Changing a nanobody against a DUF2116 family Zn-ribbon protein

The target is a DUF2116 family Zn-ribbon domain-containing protein from Bacteroidota, possibly one domain of it: MEKKTCLNCGAPVQGRADKKFCDDQCRNNYNYKQYADNSNFMRRINHRLKKNRNILESLIPSGEDMTKTPKDRLMREGFDFVYFTHTYETKKGAVYHFCYDYGYLALEGDWYLIVKRKES

The starting nanobody, numbered sequentially along its chain: QVQLVESGGGLVQPGGSLRLSCAASGITFDIYLVGWYRQAPGKQRELVARSPDDEFTFYADSVKGRFTISRDNDKSTVYLQMNSLKPEDTAVYYCNIDYFDRSSNTYKDSWGQGTQVTVSS

Predicted complex (target, then binder):
């Protein structure tokens, strides 16, 4: 006796081997949950990216477009180095990491250069 | 110890050009940030240009499109090309270099003595 269960509610499902849901209501609910879970995941990632961007912005003095800061200062602000949107490599090989419009570049001695991207 | 000497200032007519130089001694190739600042009489010193490298530069709005910062690491020299000069560009210009001091594990500033630029007819 083959025992298969509904992917949505876990109840026994009878019928063809490719039947995955008890009915259309269970299938629709399952599909809704999957979209909601994906949206929550992306929202959490974007929240971390936005937090990083806001930390970088907060470190640049008003009226300035860059600053230097030690890594420990970034860590104390809660900066998460895992989350960045993209990189930019200069012709001389320096690699900036960006959280949207703000970037950081590792310097000697566990320091970082923080920059604001120029508008076009 | 790091020492900076500016040169290339002088008197020029409006619309003219000057090239400032800043010769550095006591440093290695690994100068991370170079900058030019200026101070007019009775005013606070202001940023003109700053660059960690030739590709990623920042300019004050008042000089964008007219001034260009550059460097020649082989000569340990920083430059400021100033074109289309205006009377409001009259100031003492200072170069600034940030460098990493391995003995203290910190970044330190070095400043030059300044060079006078005067733009008048």
């Amino acid at each position: 006796m083959e025992k298969k269960t509904c992917l949505n509610c876990g109840a026994p499902v009878q019928g063809r081997a490719d039947k995955k849901f008890c009915d259309d209501q269970c299938r629709n609910n399952y599909n809704y949950k999957q979209y909601a879970d994906n949206s929550n995941f992306m929202r959490r990632i974007n929240h971390r990216l936005k937090k990083n961007r806001n930390i970088l912005e907060s470190l640049i003095p008003s009226g300035e477009d860059m600053t230097k800061t030690p890594k420990d200062r970034l860590m104390r602000e809660g900066f998460d180095f895992v989350y960045f949107t993209h990189t930019y490599e200069t012709k001389k090989g320096a690699v900036y990491h960006f959280c949207y419009d703000y970037g950081y570049l590792a310097l000697e001695g566990d320091w970082y250069l923080i920059v604001k991207r120029k508008e076009s | 110890q790091v020492q900076l000497v500016e040169s290339g200032g002088g008197l020029v007519q409006p619309g003219g050009s000057l090239r400032l130089s800043c010769a550095a001694s006591g440093i290695t190739f690994d100068i991370y940030l170079v900058g030019w600042y200026r101070q007019a009489p009775g005013k606070q010193r202001e940023l003109v240009a700053r660059s960690p490298d030739d590709e990623f530069t920042f300019y004050a709005d008042s000089v964008k499109g007219r001034f260009t910062i550059s460097r020649d690491n082989d000569k340990s020299t920083v430059y400021l090309q100033m074109n289309s000069l205006k009377p409001e560009d009259t100031a003492v210009y200072y170069c600034n270099i940030d460098y990493f001091d391995r003995s203290s594990n910190t970044y330190k500033d070095s400043w030059g003595q300044g060079t006078q630029v005067t733009v008048s007819s």

All structures and effects are computed, not measured, and come from comparing predicted interfaces.

Problem. The binder's CDR1 residue Tyr32 only grazes target Leu107. Is Y32I worth making?

Solution. Probably, yes: a gain in binding is predicted. Ile32 packs against Leu107, and binder Leu33 now meets target Met66. A compact hydrophobic side chain seems to fit better here. This mutant becomes the parent, the design on which further changes are made.

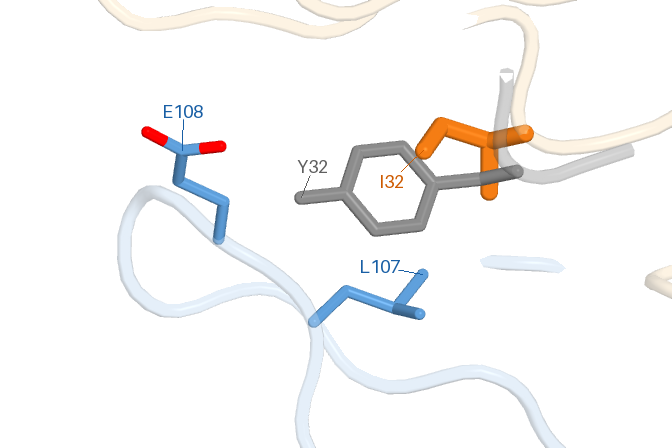
Y32I beside target Leu107 and Glu108, with the old side chain gray, the new one orange and target residues blue. The close-ups each come from a single predicted structure, whose polar contacts are dashed; the description keeps to bonds found in a majority of the models.

Problem. Binder Ile32 contacts target Leu107, while CDR3's Tyr107 lies against target Lys68, Leu107 and Trp111 and hydrogen-bonds to the Glu108 backbone. True or false: I32P with Y107A weakens predicted binding.

Solution. True, and greatly. No reliable complex emerges. Alanine removes a broad packing surface and proline may distort CDR1, so either could be responsible.

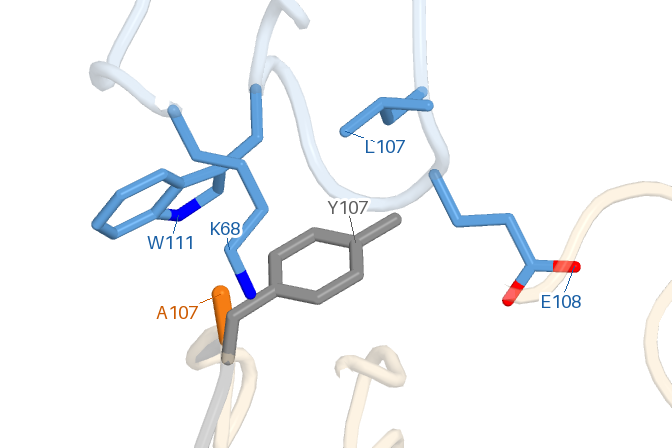
Y107A near target Lys68, Leu107, Glu108 and Trp111.

Problem. In the binder's CDR3, Asp98 forms a salt bridge with target Lys68, which Tyr107 also touches. Determine whether predicted binding rises after D98L with Y107F.

Solution. No, it falls, and the binder's placement becomes uncertain. Leucine cannot pair with lysine's charge and phenylalanine lacks a hydroxyl; this mutant does not separate those losses.

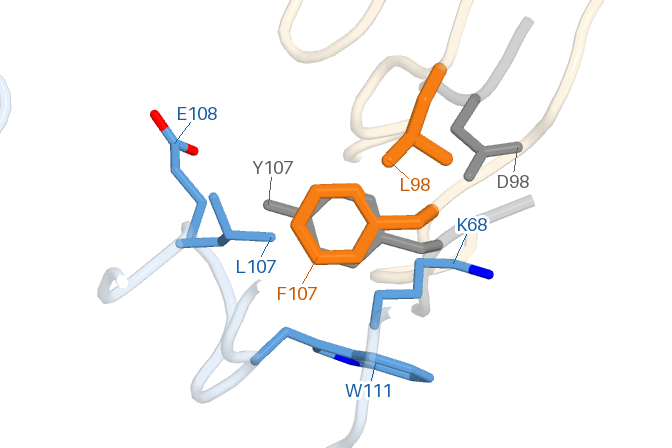
Y107F and D98L near target Lys68, Leu107 and Trp111.

Problem. In the binder's CDR2, Pro52 rests on target Met66 and Leu113, while Asp53 has no steady partner. Is P52Q with D53E worthwhile?

Solution. Probably not; binding is predicted to fall, with no dependable pose. Polar glutamine may suit this hydrophobic patch poorly, though Glu53 could contribute.

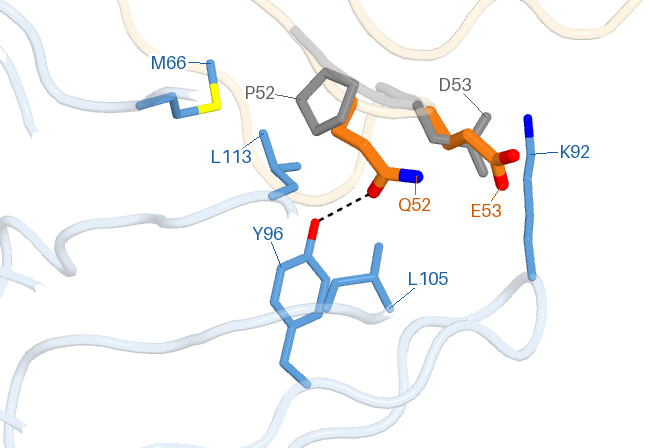
P52Q and D53E near target Met66, Lys92, Tyr96 and Leu113.

Problem. The binder's CDR3 residue Phe100 lies against target Glu108 and Gly109. True or false: F100Y weakens predicted binding.

Solution. False; it barely shifts. Tyrosine keeps the same contacts, and its hydroxyl apparently adds nothing. The parent stays.

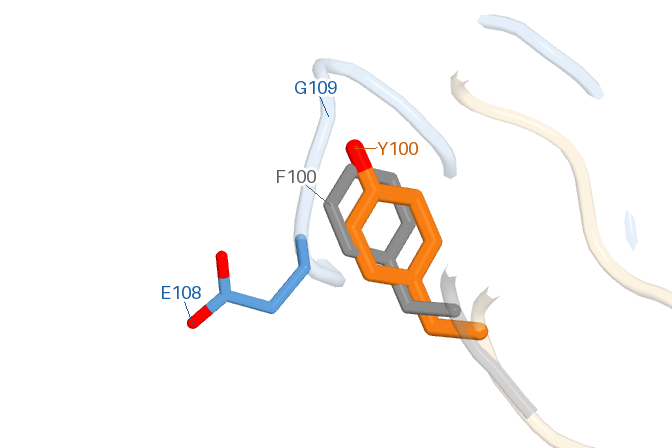
F100Y beside target Glu108 and Gly109.

Problem. The binder's CDR1 residue Leu33 touches target Met66. Determine whether predicted binding rises after L33G.

Solution. No, it drops sharply, leaving no trustworthy pose. Glycine probably removes needed hydrophobic bulk and may loosen the backbone.

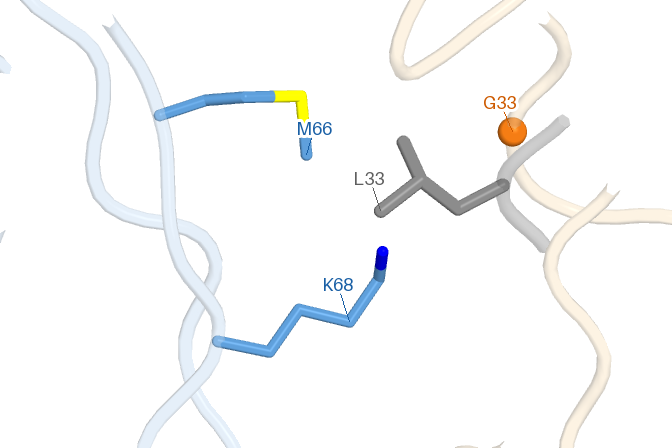
L33G near target Met66 and Lys68.

Problem. The binder's CDR2 residue Phe58 contacts target Asp65, Met66 and Lys116. Is F58D worth making?

Solution. Not for binding; no real difference is expected. Asp58 loses Lys116 but hydrogen-bonds to the Asp65 backbone, while binder Arg50 bonds to the Met66 backbone. Repulsion between the aspartates may offset those gains. The parent stays.

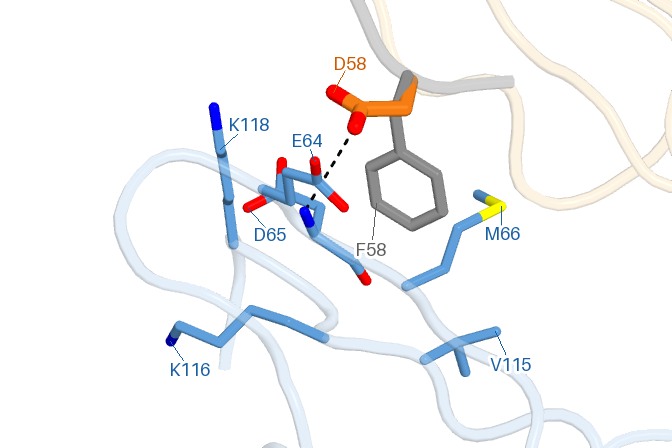
F58D near target Asp65, Met66 and Lys116.

Problem. Binder Leu33 and Phe58 both touch target Met66, and Phe58 also reaches Asp65 and Lys116. True or false: L33I with F58V weakens predicted binding.

Solution. False, it strengthens. Ile33 packs against target Lys68, Val58 keeps only Asp65, and binder Glu55 settles against target Tyr88. The branched side chains may seat better, though neither earns the credit alone. This becomes the parent.

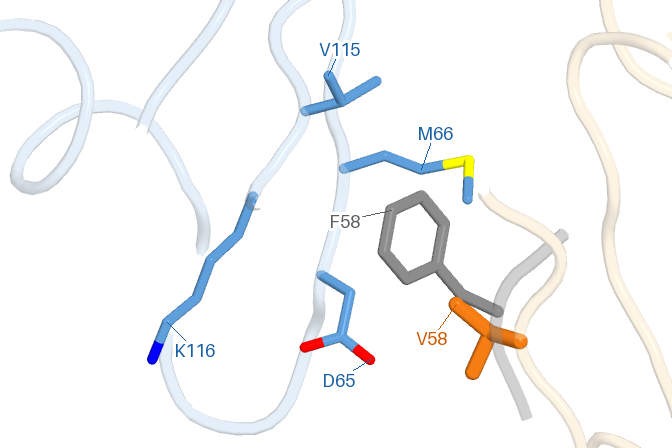
F58V near target Asp65, Met66 and Lys116.

Problem. Binder Tyr107 packs against target Lys68, Leu107 and Trp111 and bonds to the Glu108 backbone. Determine whether predicted binding rises after Y107F alone.

Solution. No, it stays flat, and the parent stands. Phe107 keeps the packing without the hydrogen bond, so the ring seems to matter most. That points to D98L in the earlier pair, although the parent then was different.

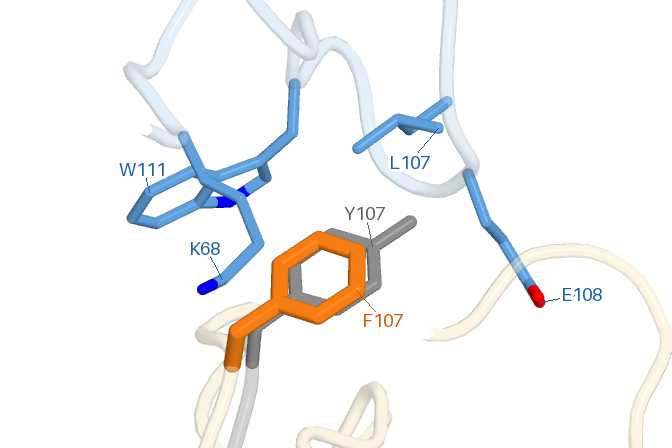
Y107F near target Lys68, Leu107, Glu108 and Trp111.

Problem. Binder Val58 touches target Asp65, and binder Phe100 touches target Glu108 and Gly109. Is V58E with F100L worthwhile?

Solution. Not for binding, which is expected to hold level. Glu58 still contacts Asp65 despite their like charges, and Leu100 retains Glu108. Both positions appear tolerant. Neither change is kept.

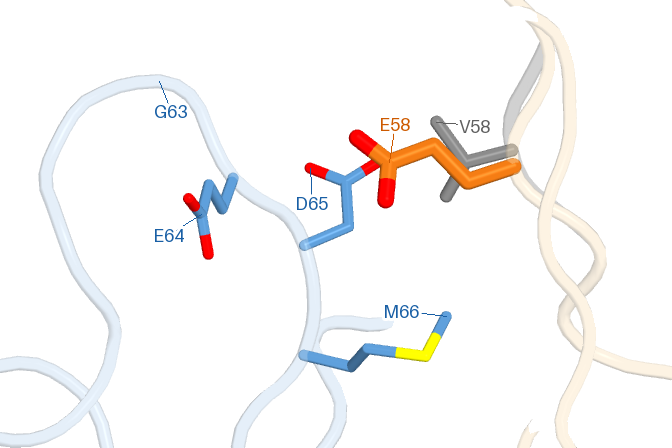
V58E near target Glu64, Asp65 and Met66.

Problem. The binder's CDR2 residue Asp54 skims target Lys91 and Lys92, while binder Val58 rests on target Asp65. True or false: D54Y with V58G weakens predicted binding.

Solution. True, by a wide margin. Both new residues make only glancing contact, and binder Glu55 leaves target Thr90. Losing an acid near lysines could be costly, as could glycine's flexibility.

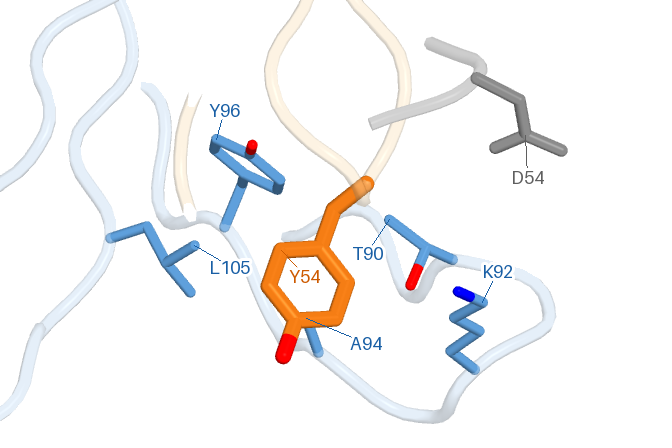
D54Y near target Thr90, Lys92 and Tyr96, with the old binder laid onto the new pose.

Problem. Binder Phe100 still meets target Glu108 and Gly109. Determine whether predicted binding rises after F100Q.

Solution. No, it is essentially unchanged. Gln100 merely brushes Glu108, suggesting that this packing contributes little. The parent stays.

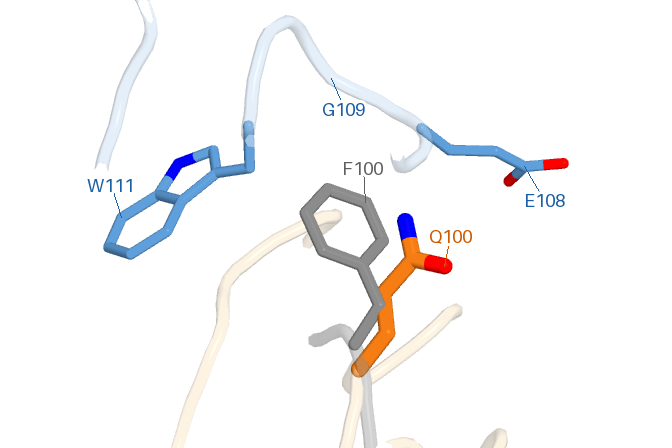
F100Q near target Glu108, Gly109 and Trp111.

Problem. The binder's CDR1 residue Val34 has no steady target contact, while CDR2's Glu55 hydrogen-bonds to target Tyr88 and touches Thr90. Is V34A with E55D worthwhile?

Solution. Probably, yes; stronger binding is predicted. Asp55 keeps those contacts and adds a salt bridge to target Lys118, which binder Phe56 now also touches. The shorter acid plausibly places its charge better, though Ala34, still without contacts, may help indirectly. This becomes the parent.

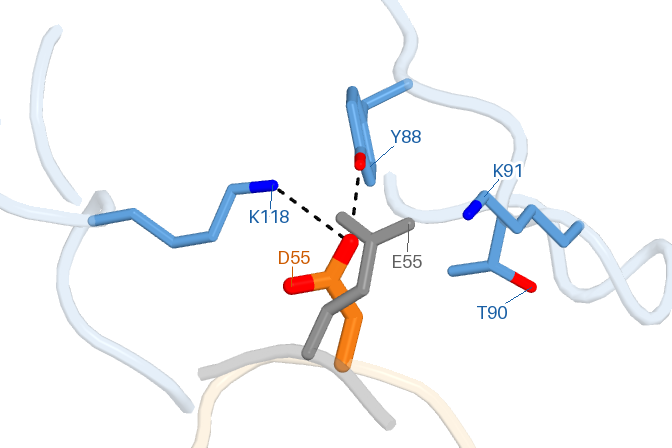
E55D near target Tyr88, Thr90 and Lys118.

Problem. In the binder's CDR3, Arg102 forms a salt bridge with target Glu108, and Asn105 hydrogen-bonds to target Gly109 and Trp111. True or false: R102M with N105D weakens predicted binding.

Solution. True. Neither replacement holds a steady contact. Removing a positive charge and adding a negative one probably suits the area around Glu108 poorly.

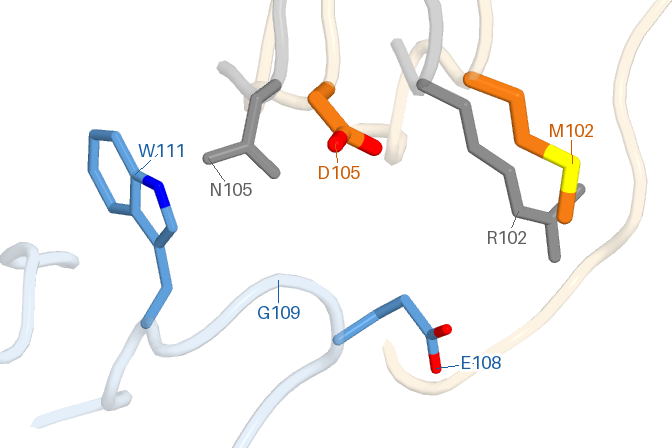
N105D and R102M near target Glu108, Gly109 and Trp111.

Problem. Binder Asp98 pairs with target Lys68, and binder Phe100 lies on target Glu108 and Gly109. Determine whether predicted binding rises after D98T with F100W.

Solution. No, it falls. Both retain their packing, but Thr98 cannot form the salt bridge. Binder Asp109 pairs with Lys68 instead, while binder Asp53 and Asp54 lose bonds to target Lys92 and Thr90. Given position 100's tolerance, D98T is the likelier cause, though tryptophan's bulk may matter.

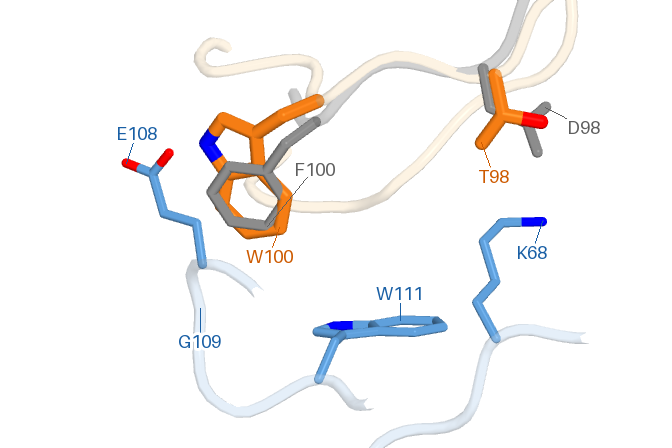
F100W and D98T near target Lys68, Glu108 and Gly109.

Problem. In the binder's CDR3, Ser104 has no steady partner, and Asn105 bonds to target Gly109 and Trp111. Is S104T with N105Y worthwhile?

Solution. Probably, yes: binding is predicted to improve. Tyr105 trades those bonds for a hydrogen bond to target Glu108 and packing against Glu108 and Gly109. Thr104 finds no steady partner, making the tyrosine the likelier contributor, though it is not tested alone. This becomes the parent.

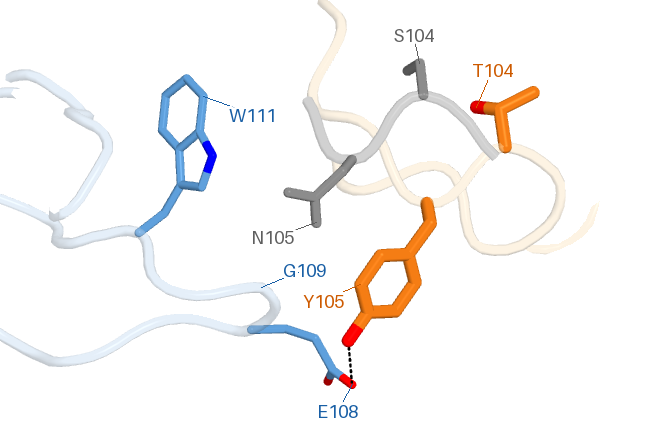
N105Y and S104T near target Glu108, Gly109 and Trp111.

Problem. Binder Pro52 sits against target Met66 and Leu113, and binder Tyr105 against target Glu108 and Gly109. True or false: P52M with Y105N weakens predicted binding.

Solution. True, severely. Asn105 regains its earlier bonds and Met52 keeps proline's partners, but binder Ile32 and Ile33 lose target Leu107 and Leu113, respectively. Beyond the cost of losing the tyrosine, a larger, more flexible residue at 52 may displace CDR1.

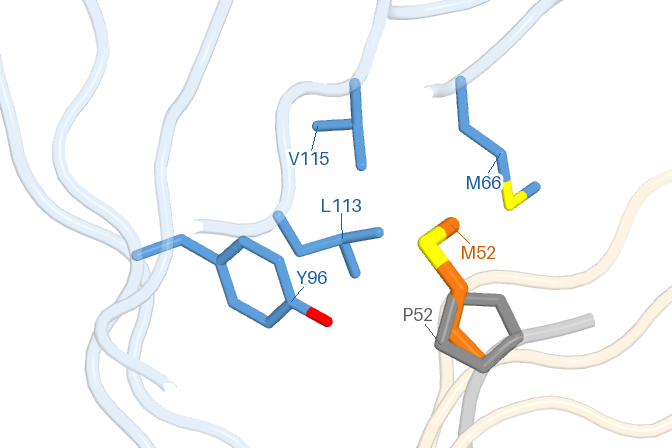
P52M near target Met66, Tyr96, Leu113 and Val115.

The best design carries Y32I, L33I, V34A, E55D, F58V, S104T and N105Y. Its interface is confidently modelled, and it is predicted to bind far better than the starting nanobody: QVQLVESGGGLVQPGGSLRLSCAASGITFDIIIAGWYRQAPGKQRELVARSPDDDFTVYADSVKGRFTISRDNDKSTVYLQMNSLKPEDTAVYYCNIDYFDRSTYTYKDSWGQGTQVTVSS

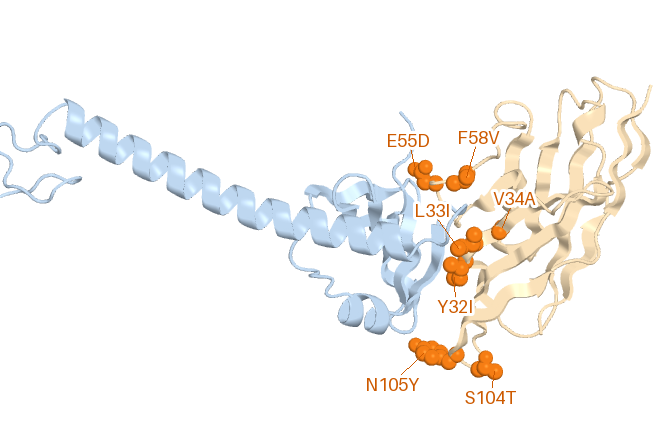
The final complex, with the target pale blue, the binder pale orange and side chains that differ from the start as orange spheres.

Against this target, the predictions favor compact hydrophobic side chains on the strands bearing Met66, Leu107 and Leu113, supplied by binder Ile32, Ile33 and Pro52. Binder position 107 appears to need an aromatic ring against target Lys68, Leu107 and Trp111. Binder Phe56, never varied, covers target Tyr88, Tyr96 and Phe98.

Around that packing, they favor complementary charges: binder Asp98 for target Lys68, Asp53 and Asp54 near target Lys92, and Asp55 for target Lys118. Target Glu108 suits binder Arg102 and Tyr105, and target Glu64 pairs with binder Arg50. Binder positions 58 and 100 accept varied side chains.

The predictions argue against glycine at binder position 33. With less certainty, because the changes came in pairs, they also disfavor proline at 32, alanine at 107, glycine at 58, replacing Pro52, removing the acids at 54 or 98, and making CDR3 more negative beside target Glu108.